# Fitting a minibinder to a loop-rich fungal surface

How does a small helical protein grip a surface made largely of loops, where greasy side chains sit beside negative charges and exposed backbone? It has to cover the hydrophobic patches without leaving polar groups stranded. That is the problem posed by this site on a thioredoxin domain-containing protein from Agaricomycetidae.

Target sequence: MPIYIADPSIDPVSLQTVPEKYLIFYASVVDGKMWCPDCVDVDPLIQEAFSGEDKPGALLVYVGNRTQWKTPSNIFRQAPWKVTGVPAIVKVKDGHPGERIVEGEITRDRLAEFVKAD

Starting 63-residue minibinder: QNPAAAEYLARLSPEKRERAELLRRQMRRVVGLLRRQGAPPREIRAVARAYHRLLRVPRPPRQ

Predicted starting complex, target first:
Amino acid sequence: MPIYIADPSIDPVSLQTVPEKYLIFYASVVDGKMWCPDCVDVDPLIQEAFSGEDKPGALLVYVGNRTQWKTPSNIFRQAPWKVTGVPAIVKVKDGHPGERIVEGEITRDRLAEFVKAD
Amino acid sequence: QNPAAAEYLARLSPEKRERAELLRRQMRRVVGLLRRQGAPPREIRAVARAYHRLLRVPRPPRQ
Repeated sequence: MPIYIADPSIDPVSLQTVPEKYLIFYASVVDGKMWCPDCVDVDPLIQEAFSGEDKPGALLVYVGNRTQWKTPSNIFRQAPWKVTGVPAIVKVKDGHPGERIVEGEITRDRLAEFVKAD
Repeated sequence: QNPAAAEYLARLSPEKRERAELLRRQMRRVVGLLRRQGAPPREIRAVARAYHRLLRVPRPPRQ
């Protein structure tokens, strides 16, 4: 199963109802590339963890360009998701944000442990 | 142009873009009706989930 990209009209409340157990928050693509280099760097690990038939379901959510992301009222910075930095991976637990790993925490071993604990 | 929309739209043909917009309009209409009828939030969320499953797009395989 591939990683899916969320409908851009999806709002933070609707993210609580998606069938995927994991949400991946990435910097949006601007001029052909995600504006956050850390998102580019972790992407191979993300593909390894979530792309494939035996992999847990994950939904990719682009948070906006750099200006939109730096705005404190960015909808993904607010409740319920309260994303503080990108890249971020958040578990969905009964329609609510669960455990997460963010930015430099996303290494091969820690991501494998994060996904295995389900 | 919304950068989040640009990446999503890059996966859709013009025909599929029109279908996606139709589905979004239908979703809003159905959810609105259910809210006006006092449907439980759990049931409204189930309907929204079904539409978002139809609206999500696969990310291309890595290169």

The structures and binding outcomes here are all predictions, with no measurements behind them. Each round edits the parent sequence, meaning the best design so far. Residues belong to the binder unless marked as the target's.

## Round 1: R11H/A48T/R49D/L55Y

Problem: What happens with R11H in helix 1 and A48T/R49D/L55Y in helix 3?

Solution: The set is predicted to be highly damaging, and the start remains the parent sequence. Originally, R11 rests on target I5, L55 meets target D7, and A48 grazes target T17. R49 lies against target T17 and P19 and hydrogen bonds to the T17 backbone, a role that short, acidic aspartate is unlikely to fill. The variant cannot be placed reliably, however, and no single edit can be blamed.

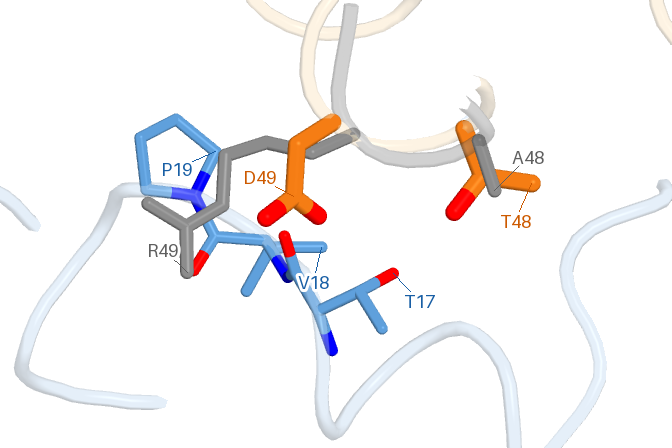
R49D and A48T near target T17, V18 and P19, with old side chains gray, new ones orange and target residues blue. Only one of the repeated predictions is pictured each time, with dashes for its possible hydrogen bonds; the text counts only contacts that most of the models share.

## Round 2: A48V/R59V

Problem: How do two valines fare, A48V in helix 3 and R59V in the C-terminal tail?

Solution: The pair is predicted to boost binding and is carried forward. V48 brushes target S14 as well as T17. V59 keeps the backbone hydrogen bond to target I3 and the packing on target I3 and I5, while giving up target L60 and a salt bridge to target D43. Valine plausibly suits those isoleucines, although either edit could supply the gain.

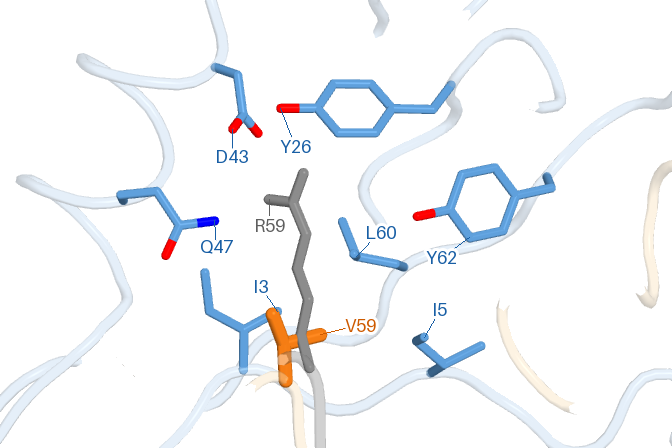
R59V among target I3, I5, D43 and L60.

## Round 3: P3Q/R56L

Problem: What follows from P3Q/R56L, one edit in each terminal loop?

Solution: This variant ranks far worse and is dropped. In the parent sequence, P3 sits against target N65 and Q68, while R56 lies on target Y4 and pairs with target E20. Leucine cannot form that salt bridge, and glutamine lacks proline's rigidity. Either loss might explain why no dependable binding arrangement emerges.

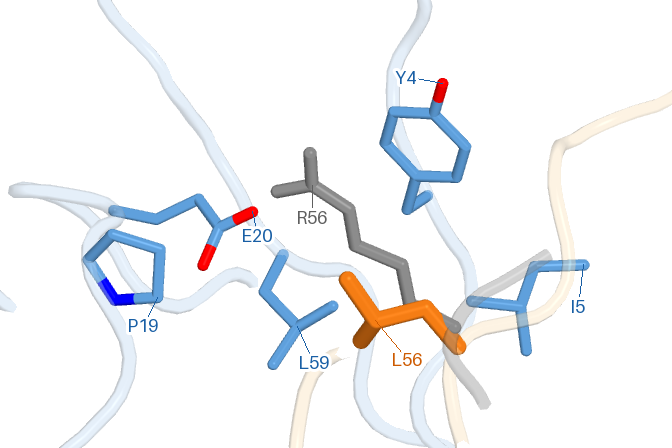
R56L beside target Y4 and E20.

## Round 4: M27F

Problem: What does an aromatic ring do in helix 2, through M27F?

Solution: The edit is predicted to be advantageous and joins the parent sequence. M27 has no lasting target contact, whereas F27 packs against target S9 and I10, suggesting that a rigid ring fits this loop better than a flexible chain. Nearby, R24 gains packing on target S9, and R35 gains a salt bridge to target D11 and a hydrogen bond to target S14. H52 and R53 lose touch with target I10 and P19, respectively.

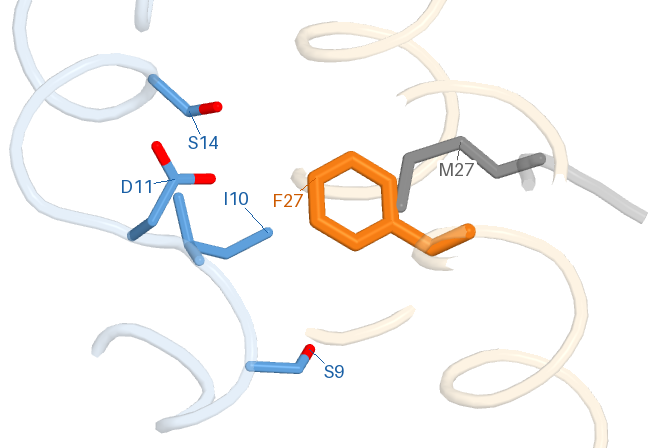
M27F beside target S9, I10, D11 and S14.

## Round 5: Y51F/L55N

Problem: How does helix 3 respond to Y51F/L55N, which removes a hydroxyl and introduces an amide?

Solution: The pair is predicted to diminish binding, so the parent sequence stands. Unlike Y51, F51 settles against target D7 and I10. N55 touches target D7 as leucine does, and H52 regains target I10. These contacts do not explain the decline.

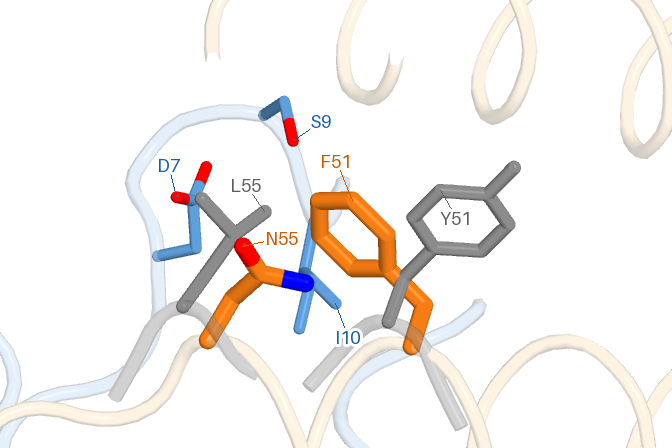
Y51F and L55N near target D7, S9 and I10.

## Round 6: N2K/F27L

Problem: What comes of N2K near the N-terminus together with F27L in helix 2?

Solution: Predicted binding falls sharply, and neither edit is kept. In the parent sequence, N2 contacts target P8 and F27 covers target S9 and I10. Leucine may be too small to replace the ring, but the added charge at position 2 could also matter, and there is no trustworthy pose to inspect.

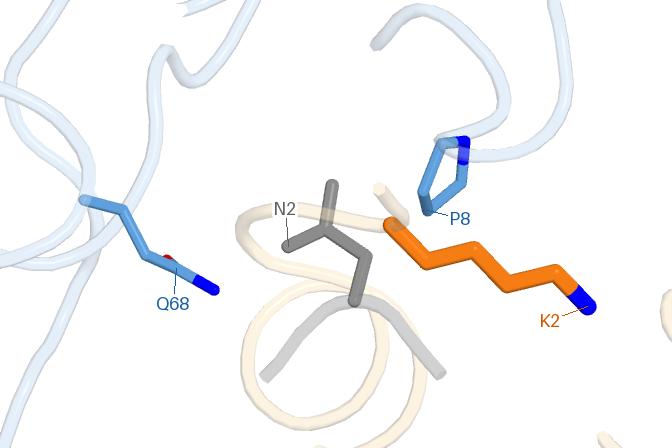
N2K near target P8 and Q68.

## Round 7: V57R/R62K

Problem: How does the tail take V57R/R62K?

Solution: The edits are predicted to be severely damaging and are discarded. V57 shares a backbone hydrogen bond with target I5, while R62 only skims target P44. Branched valine favors an extended backbone, so arginine may weaken that pairing. This remains a guess, since the variant yields no convincing complex.

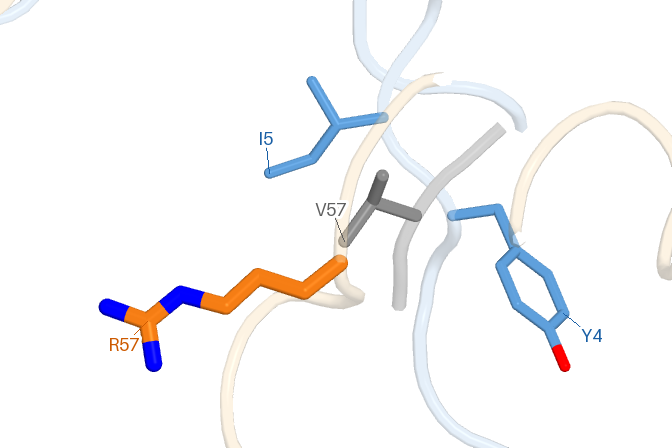
V57R beside target Y4 and I5.

## Round 8: A4G/R42K/Y51F/L55N

Problem: What if Y51F/L55N returns with A4G in the N-terminal loop and R42K in helix 3?

Solution: The combination ranks better and becomes the parent sequence. The binder shifts. Where A4 only grazes target S28 and Y62, G4 forms a backbone hydrogen bond with target Y62. N2 reaches target I75 and P3 reaches target V63 and G64, while H52 leaves target P19. F51 covers target D7, S9 and I10, and N55 now hydrogen bonds to target D7.

Compared with round 5, adding A4G/R42K reverses the outcome. Position 42 makes no sustained contact with either side chain, so glycine's small size and flexibility are the likelier explanation, though A4G is not tested alone.

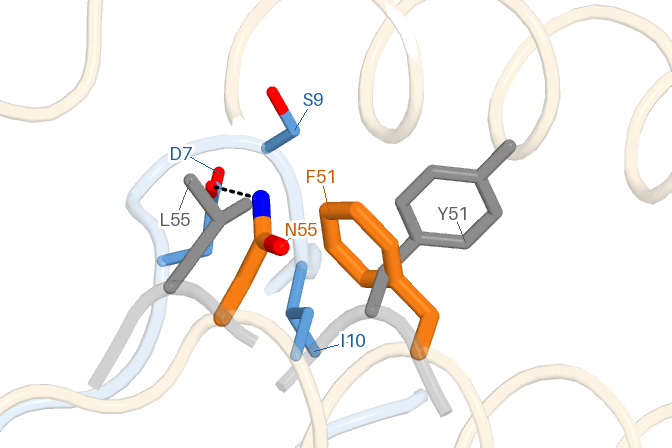
Y51F and L55N with target D7, S9 and I10.

## Round 9: R11I

Problem: What is the effect of R11I, trading charge for a branched hydrocarbon in helix 1?

Solution: This edit is predicted to diminish binding greatly, so R11 stays. Isoleucine still touches target I5, but G4 loses its bond to target Y62, N2 leaves target I75, and Y8 leaves target A6. New contacts from H52 to target P19 and R62 to target D43 evidently do not compensate. Arginine's reach or polar tip may help seat the whole N-terminal segment.

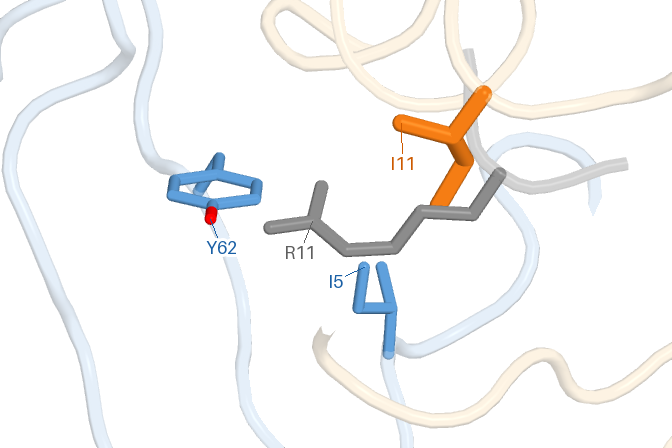
R11I near target I5 and Y62.

## Round 10: N2M/R11T

Problem: How does a small polar residue in helix 1, R11T, fare alongside N2M?

Solution: The variant ranks far worse and is set aside. M2 preserves asparagine's contacts with target P8 and I75, but T11 no longer holds target I5. P3 slips off target G64 and Q68, and G4 again loses its bond to target Y62. The echo of round 9 points toward the missing arginine, without clearing N2M.

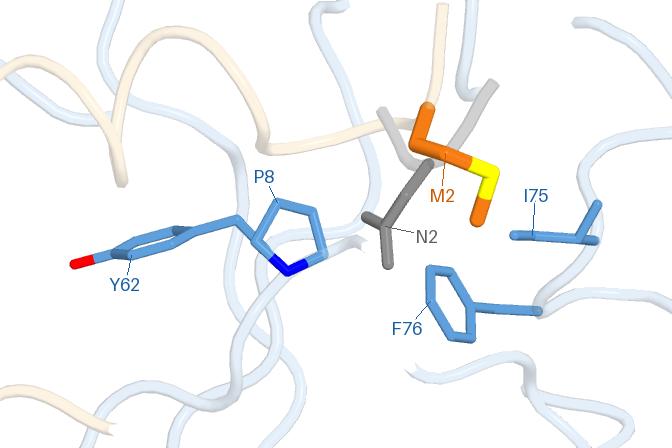
N2M among target P8, Y62, I75 and F76.

## Round 11: P3M/R35N/H52Y/P58V

Problem: What happens when the loop edits P3M/P58V accompany the helix edits R35N/H52Y?

Solution: Together they are predicted to be very damaging, leaving the parent sequence unchanged. There, P3 nestles among target V63, G64, Q68, I75 and F76, and P58 lies on target P2 and Y4. R35 pairs with target D11, while H52 fits among target A6, I10, V18 and L59 and hydrogen bonds to target E20. Lost rigidity, lost charge or tyrosine's bulk could each contribute, but the variant's placement is too uncertain to tell.

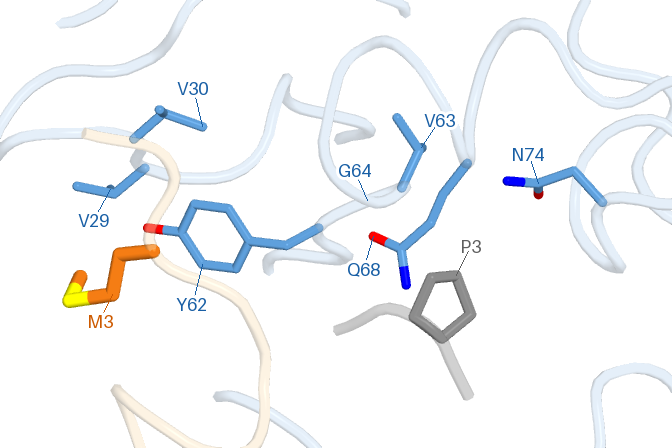
P3M near target V63, G64 and Q68.

## Round 12: K16Q/A20K

Problem: Does moving a lysine along helix 2, through K16Q/A20K, change anything?

Solution: The move is predicted to be advantageous, and both edits are retained. Neither position engages the target consistently, before or after. Elsewhere, V57 gains packing on target I5 and F51 loses target S9. An effect on helix stability or long-range attraction is possible, but the contacts offer no clear explanation.

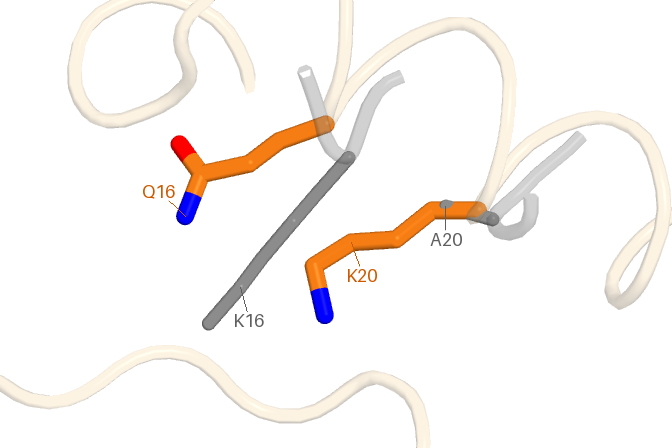
K16Q and A20K, with no target residue close enough to be drawn.

## Round 13: R11H/G32A/F51Y/V59R

Problem: What results from R11H/G32A in helices 1 and 2, plus the reversions F51Y/V59R?

Solution: The design ranks much worse and goes no further. H11 loses arginine's packing on target I5 and its hydrogen bond to target Y62. N2 leaves target P8 and I75, and P3 leaves target Q68, while position 32 stays out of contact. Y51 adds a hydrogen bond to target D7, and R59 regains the target D43 salt bridge at the expense of packing on target I3 and I5. The losses apparently outweigh these polar gains.

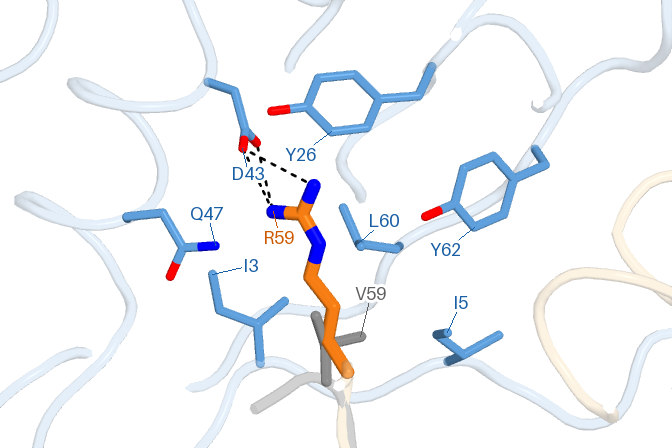
V59R among target I3, I5, D43 and L60.

## Round 14: P3L/P58L

Problem: How do leucines compare with two loop prolines in P3L/P58L?

Solution: The swap is predicted to diminish binding steeply, so both prolines remain. P3 normally fits the patch around target V63 and I75, and P58 rests on target P2 and Y4. With leucines, no reliable pose is found. Hydrophobicity alone seems insufficient, and proline's shape or stiffness probably matters in at least one position.

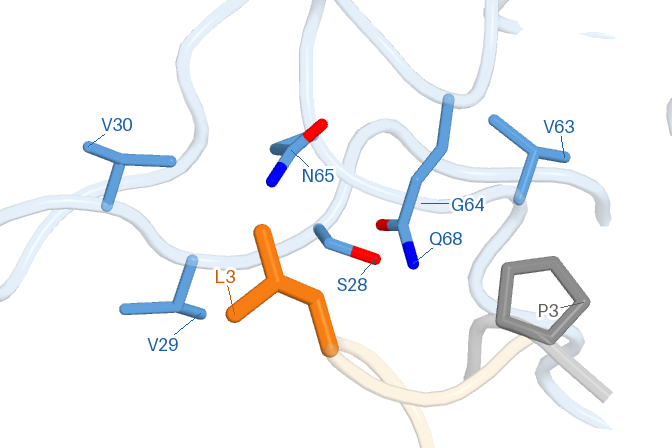
P3L near target V29, V63, G64 and Q68.

## Round 15: Y8I/F27M

Problem: What happens when Y8I/F27M replaces rings in helices 1 and 2?

Solution: The pair is predicted to be strongly damaging and is not adopted. Y8 spans target I5 through P8 and hydrogen bonds to target D7, whereas I8 retains only target I5. M27 loses phenylalanine's hold on target I10. The binder shifts, gaining a salt bridge from K20 to target D7 but shedding contacts at N2 and P3. Broad rings appear to suit this loop.

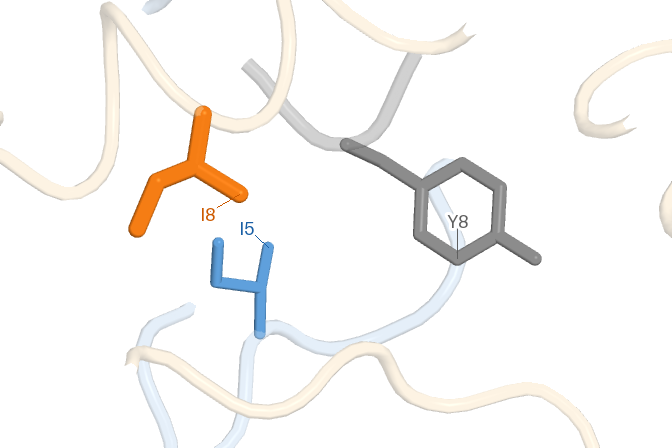
Y8I beside target I5.

## Round 16: R56K/R62K

Problem: How does lysine compare with arginine in the tail, through R56K/R62K?

Solution: The variant ranks far worse, and the parent sequence holds. K56 preserves both the packing on target Y4 and the salt bridge to target E20, but K62 drops the bridge to target D43. N55 also loses its hydrogen bond to target D7, although N2 gains target F76 and F51 gains target S9. Arginine's broader hydrogen-bonding group may matter beyond its charge.

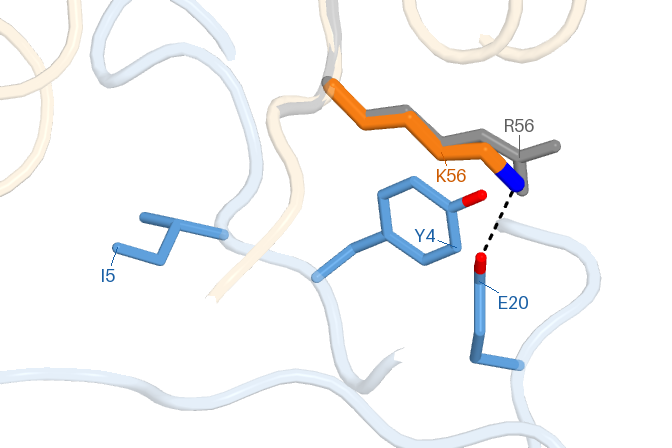
R56K beside target Y4, I5 and E20.

## What this target wants

The best design comes from round 12 and carries A4G/K16Q/A20K/M27F/R42K/A48V/Y51F/L55N/R59V. It ranks far better than the start, with a confidently predicted interface.

Final sequence: QNPGAAEYLARLSPEQRERKELLRRQFRRVVGLLRRQGAPPKEIRAVVRAFHRLNRVPVPPRQ

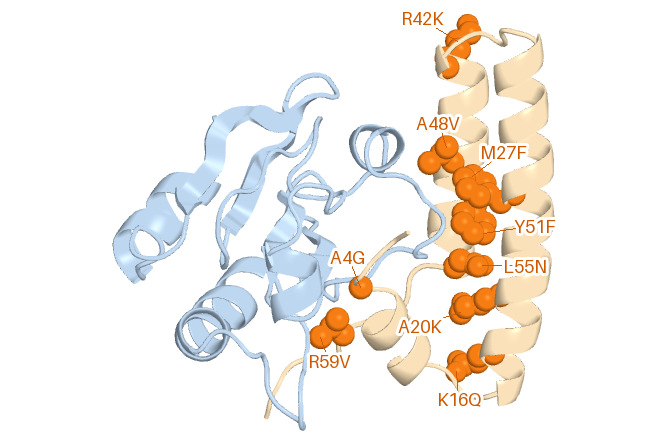
The final complex, with the target pale blue, the binder pale orange and side chains that differ from the start as orange spheres.

The predictions favor backbone pairing at both ends of the binder: G4 with target Y62, and V57 and V59 with target I5 and I3, with prolines alongside at 3 and 58. Between those ends, they favor rings against the target's I5 to I10 stretch, supplied by Y8, F27, F51 and H52. F27 has the cleanest support, while F51/N55 comes out ahead only in company with A4G/R42K.

Around this core, the favored design meets target D7, D11, E20 and D43 with R24, R35, R56 and R62, respectively, and keeps R11 beside target I5 and Y62. The predictions argue most directly against replacing R11 with isoleucine. Evidence from combined edits also discourages other shorter residues there, removing the prolines, stripping the rings at 8 and 27, or assuming that lysine can stand in for the tail's arginines.